# Fitting an antibody to a surface of strands and loops

A site that mixes hydrophobic side chains with charged ones poses a chemical problem: covering the former releases water favorably, but covering the latter costs energy unless the binder supplies polar partners. The DUF1508 domain-containing protein from Sporomusaceae offers such a surface, and the binder here is an antibody Fv. All structures and outcomes below come from prediction rather than experiment.

Target sequence: MWELFDGDGFEEVYLTSGEWDVSTGKHRLKIRIVADRNNKHYYSISANHNERAPMQVSRRGYQSAEQALEQAVREIKLQYK

Starting design: VH: QVQLVQSGAEVKKPGSSVKVSCKASGGSISIEIISWVRQAPGQGLEWMGWILSIFGAKNYAQKFQGRVIITADESSNTAYMELNSLKSEDTAVYYCAKGPDDDDDEVSYTDDFQLGIWGQGTMVTVSS VL: DIVLTQTPLSLPVSLGDQASISCRSSQSLQDEYGPSVIHWYLQKPGQSPKLLIYKTSNRYSGVPDRFSGSGSGTDFTLKISRVEAEDLGVYFCSQFTYNGLITFGAGTKLELK

Residues are numbered sequentially along each chain. H: and L: mark the antibody's heavy and light chains, and residues without a prefix belong to the target. Each mutant is made from the baseline, the best design so far, and compared with it.

At the start, H:Ile54 and H:Phe55 of CDR-H2 lie against a patch that includes Tyr14, Val34 and Tyr42. H:Trp50 rests on Ala53, and L:Tyr33 on Met55.

## The heavy-chain loops

How does H:I33F + H:W50I, in CDR-H1 and CDR-H2, compare with the start?

Result: It ranks lower. The mutant cannot be placed reliably on the target. H:Trp50 loses the ring that meets Ala53, while H:Ile33, which has no steady target contact, grows bulkier. Either change could disturb the loops.

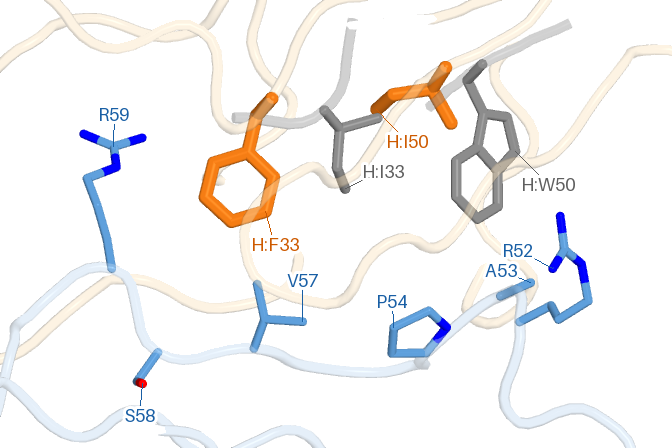
H:W50I and H:I33F near Arg52, Ala53, Pro54 and Val57, with old side chains gray, new ones orange and target residues blue. The close-ups each come from a single predicted structure, whose polar contacts are dashed; the text counts only contacts that most of the models share.

What does H:Y109W do in CDR-H3?

Result: The rank is about the same, so the baseline stays. Tyrosine only grazes Gln56, Val57 and Arg59, whereas tryptophan lies against Ala53, Pro54 and Met55 and forms a backbone hydrogen bond with Met55. Added contact need not improve a design.

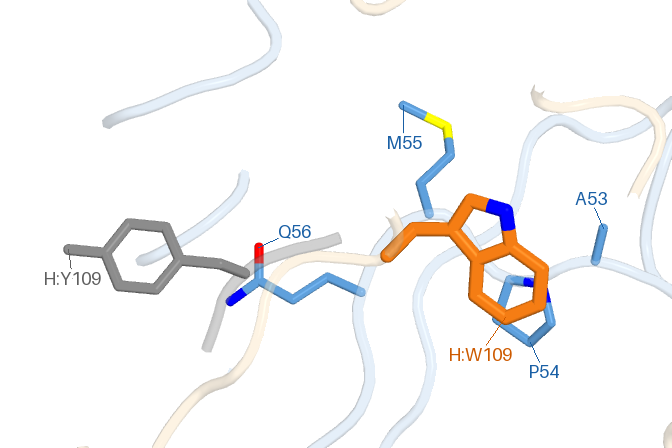
H:Y109W beside Ala53, Pro54, Met55 and Gln56, with the old binder laid onto the new pose.

How does H:A57I + H:T110I, in CDR-H2 and CDR-H3, fare?

Result: It ranks far higher and becomes the baseline. Both original residues make only glancing contact. H:Ile57 now presses against Arg52 and Pro54, while H:Ile110 meets Pro54 and hydrogen-bonds to Met55, backbone to backbone. H:Lys58 and H:Asn59 gain hydrogen bonds to Arg52, though H:Trp50 leaves Ala53. Hydrophobic cover around the proline probably helps seat both loops, but the credit cannot be divided between the mutations.

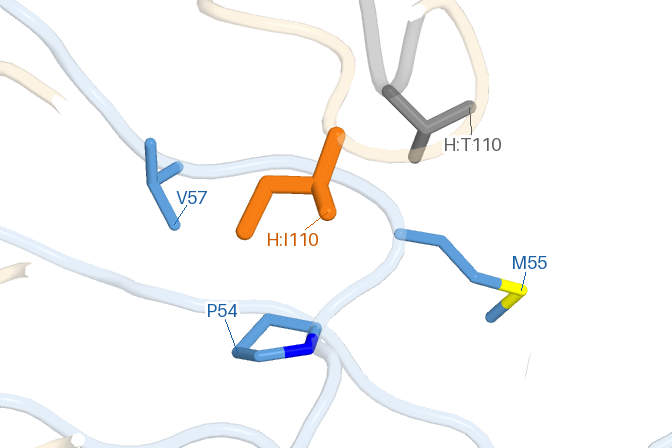
H:T110I beside Pro54, Met55 and Val57, with the old binder laid onto the new pose.

## CDR-H3 and the light chain

What follows from placing a charge in CDR-H3 with H:V107E?

Result: The mutant is roughly level with the baseline and is not kept. Valine touches Gln56, whereas glutamate forms a salt bridge with Arg60, a hydrogen bond to Tyr62 and a backbone bond with Arg59. Meanwhile H:Glu32 and H:Glu106 lose their bonds to Arg59, so gains and losses may cancel.

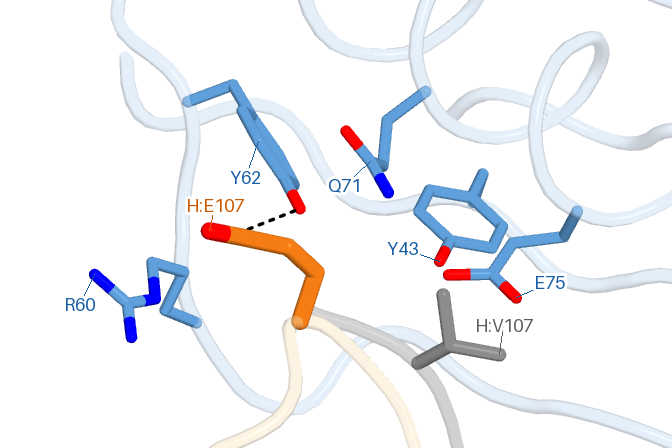
H:V107E among Tyr43, Arg60, Tyr62 and Gln71, with the old binder laid onto the new pose.

Where does L:F96I, in CDR-L3, rank?

Result: It ranks lower. The phenylalanine merely brushes Ala53, and isoleucine has no lasting target contact. Yet H:Ile57 shifts from Arg52 and Pro54 to Met55, and the salt bridge from H:Glu32 to Arg59 disappears. The ring may help position neighboring loops.

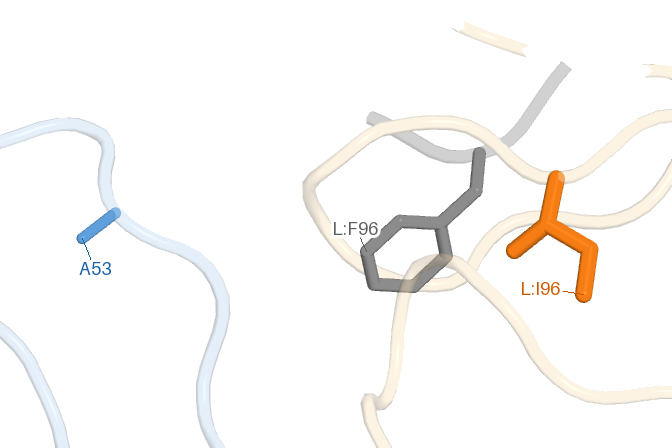
L:F96I near Ala53.

What happens with H:L52R + H:N59H + L:Y33Q, spanning CDR-H2 and CDR-L1?

Result: This mutant ranks far lower. No dependable binding arrangement emerges. In the baseline, H:Leu52 sits at the edge of Val57, H:Asn59 hydrogen-bonds to Arg52, and L:Tyr33 contacts His27, Ala47, Met55 and Tyr80. The added charge, the altered hydrogen-bonding group or the missing ring could each be responsible.

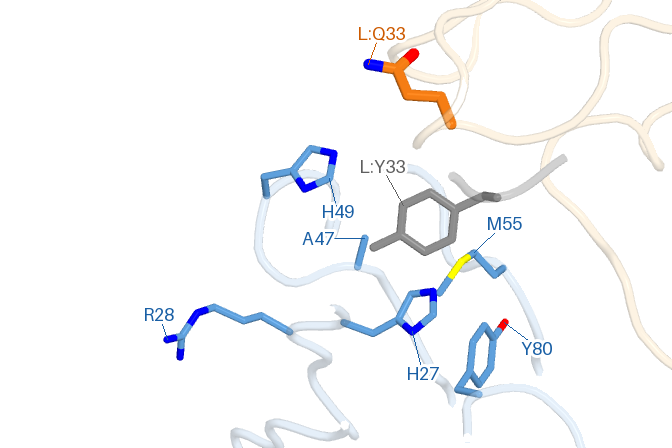
L:Y33Q near His27, Ala47, Met55 and Tyr80, with the mutant laid onto the baseline's pose.

How does H:S30N + H:Y109W, in CDR-H1 and CDR-H3, compare?

Result: The rank hardly moves, and neither mutation is kept. H:Asn30 hydrogen-bonds to Tyr14, which the serine only skims, and H:Trp109 leans on Gln56 just as the tyrosine does. Lost contacts from H:Ser53 and H:Ala72 to Glu12 may offset the new bond.

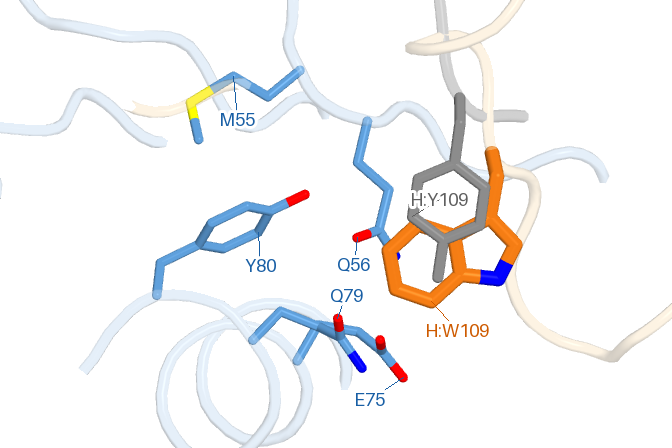
H:Y109W near Met55, Gln56, Gln79 and Tyr80.

## Around Tyr14, Val34 and Tyr42

What is the effect of H:E32R + H:L52R + H:F55V, in CDR-H1 and CDR-H2?

Result: It ranks far lower. The prediction settles on no trustworthy complex. Valine is probably too small to replace H:Phe55, which spans Val34, Tyr42, Tyr43, Ser44 and Val57. Reversing the charge of H:Glu32 also turns its attraction to Arg59 into likely repulsion, and arginine again replaces the leucine near Val57. No single cause is isolated.

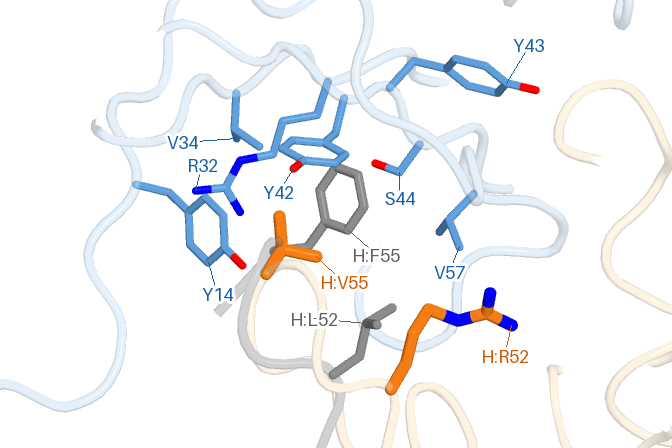
H:F55V and H:L52R near Val34, Tyr42, Tyr43, Ser44 and Val57.

How does H:I31L + H:I54Y + H:I110V, with a mutation in each heavy-chain CDR, perform?

Result: It too ranks far lower. Its position on the target is uncertain. In the baseline, H:Ile31 contacts Tyr42 and Arg59, H:Ile54 fits against Tyr14, Val34 and Tyr42, and H:Ile110 covers Pro54. The replacements are all largely hydrophobic, which suggests that shape matters at one or more of these positions.

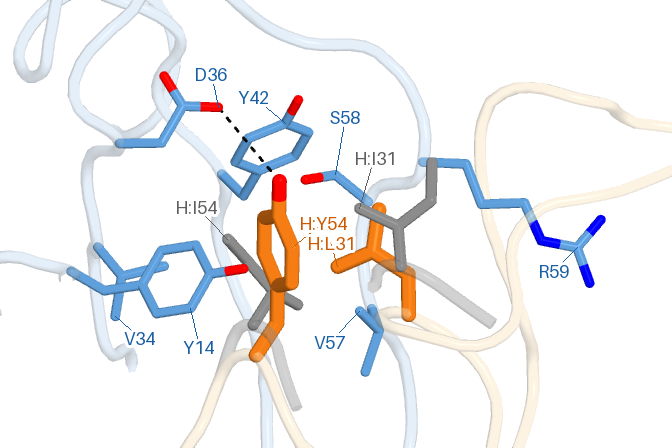
H:I54Y and H:I31L near Tyr14, Val34, Tyr42 and Arg59.

What comes of H:G56F + H:D104P + H:Y109W, in CDR-H2 and CDR-H3?

Result: The mutant ranks higher, and all three mutations enter the baseline. H:Phe56 reaches Tyr14, where glycine has no side chain to offer. H:Trp109 moves from the tyrosine's place on Gln56 to Met55, adding a backbone hydrogen bond. Neither H:Asp104 nor H:Pro104 steadily contacts the target, although proline may stiffen the loop. Because H:Y109W is neutral in the earlier mutants, the gain plausibly depends on the new phenylalanine, the proline or the combination.

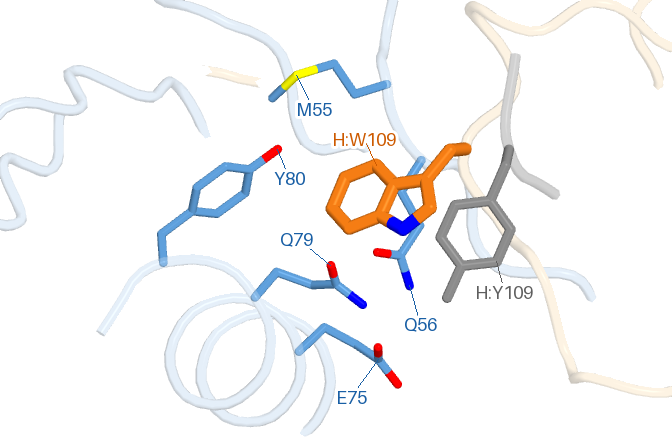
H:Y109W near Met55, Gln56, Glu75, Gln79 and Tyr80.

Where does H:I54R + L:E32L, in CDR-H2 and CDR-L1, land?

Result: It ranks far lower. H:Arg54 keeps the isoleucine's contacts with Tyr14, Val34 and Tyr42 and adds a hydrogen bond to Tyr42, but H:Ile31 loses that tyrosine. L:Leu32 lies against His27 and Met55, without the glutamate's backbone bond to His27. Holding a charge against a hydrophobic patch may be costly, though the light-chain mutation could also contribute.

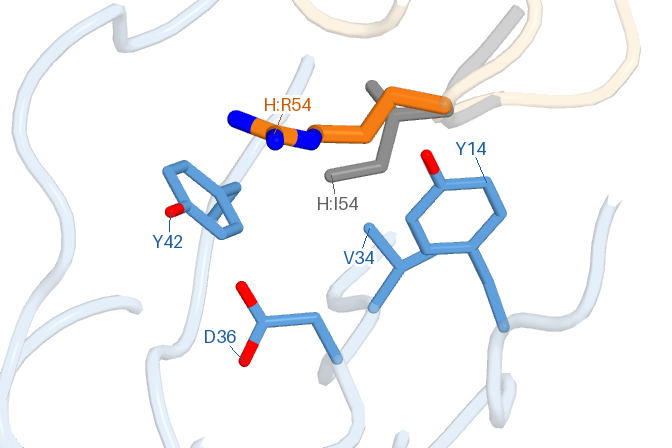
H:I54R beside Tyr14, Val34, Asp36 and Tyr42.

What about H:I54Y + L:Y33S, in the same two loops?

Result: Again the mutant ranks far lower. H:Tyr54 hydrogen-bonds to Tyr42 and stays against Tyr14 but loses Val34. L:Tyr33 contacts His27, Leu29, Ala47, His49 and Met55 and bonds to the Arg28 backbone, whereas serine scarcely reaches Met55. Both changes remove nonpolar contact, a likely reason for the drop.

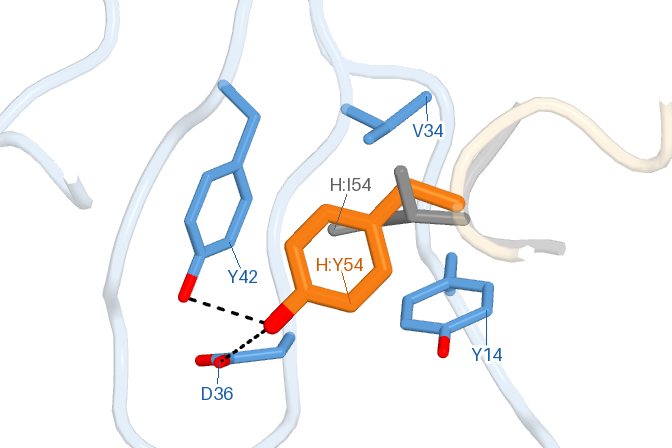
H:I54Y beside Tyr14, Val34, Asp36 and Tyr42.

## The Arg52 loop

How does H:N59D + H:D101N, in CDR-H2 and CDR-H3, rank?

Result: It ranks lower. H:Asn59 hydrogen-bonds to both the side chain and backbone of Arg52, while aspartate makes a salt bridge instead. Aspartate lacks asparagine's hydrogen-bond donor, which may matter more here than charge pairing. H:Asn101 also loses the aspartate's faint contact with Arg59, so the cause is not isolated.

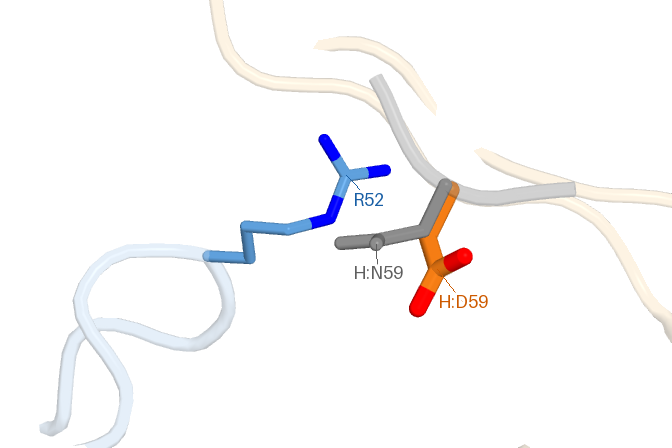
H:N59D beside Arg52.

What does H:I57E + H:I110T do, again in CDR-H2 and CDR-H3?

Result: This pair ranks lower. H:Glu57 forms a salt bridge with Arg32 but abandons Arg52 and Pro54, and H:Asn59 loses its hydrogen bonds to Arg52. The residue at H:110 makes only light contact before and after. Even with a further salt bridge from L:Asp31 to Arg52, the charge pairs apparently fail to repay the lost fit.

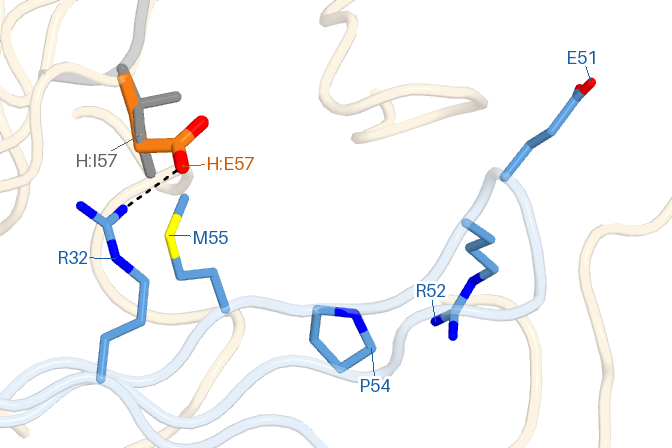
H:I57E near Arg32, Glu51, Arg52 and Pro54.

How does H:K58T, in CDR-H2, compare with the baseline?

Result: It ranks higher and is kept. Lysine and threonine make the same backbone hydrogen bond to Arg52, so direct contacts do not explain the gain. Elsewhere, H:Ser53 meets Tyr14 and H:Ile110 settles onto Pro54 and Met55. Threonine may steady the local backbone, or simply remove a positive charge near the arginine.

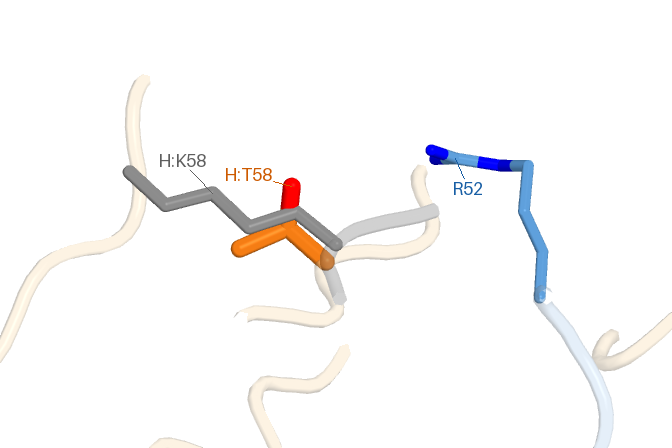
H:K58T beside Arg52.

## What this target wants

The best design carries H:G56F + H:A57I + H:K58T + H:D104P + H:Y109W + H:T110I. It ranks far higher than the start, and its interface is predicted with confidence.

Final design: VH: QVQLVQSGAEVKKPGSSVKVSCKASGGSISIEIISWVRQAPGQGLEWMGWILSIFFITNYAQKFQGRVIITADESSNTAYMELNSLKSEDTAVYYCAKGPDDDPDEVSWIDDFQLGIWGQGTMVTVSS VL: DIVLTQTPLSLPVSLGDQASISCRSSQSLQDEYGPSVIHWYLQKPGQSPKLLIYKTSNRYSGVPDRFSGSGSGTDFTLKISRVEAEDLGVYFCSQFTYNGLITFGAGTKLELK

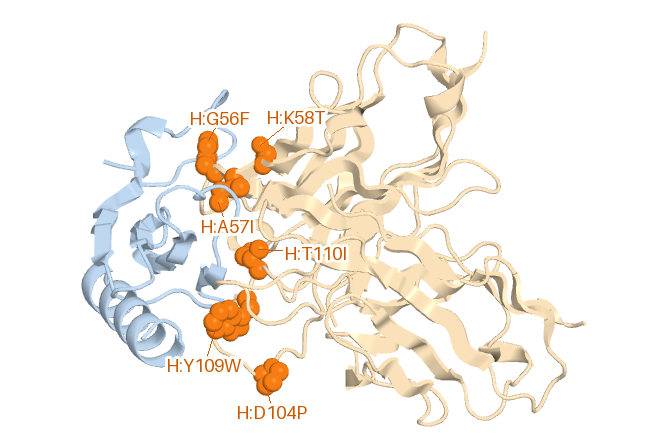
The whole final complex, with the target pale blue, the binder pale orange and side chains that differ from the start as orange spheres.

The predictions favor a hydrophobic CDR-H2: compact, branched H:Ile54 against Tyr14, Val34 and Tyr42, aromatic H:Phe55 across the strands, and H:Phe56 on Tyr14. Around Pro54 they favor isoleucine at H:57 and H:110. Arg52 is best met by neutral hydrogen-bonding groups, namely the backbone of H:Thr58 and the amide of H:Asn59.

In the final model, H:Ser108 and H:Ile110 pair backbone to backbone with Val57 and Met55, and H:Trp109 lies against Gln56, Gln79 and Tyr80. On the light chain, the predictions favor keeping aromatic rings at L:Tyr33, beside Met55, and at L:Phe96.

They argue against arginine at H:52 or H:54, tyrosine at H:54, shrinking the interface's aromatic residues, and trading a close fit for a salt bridge. Most of these warnings come from combined mutations, so they are less certain for any one position.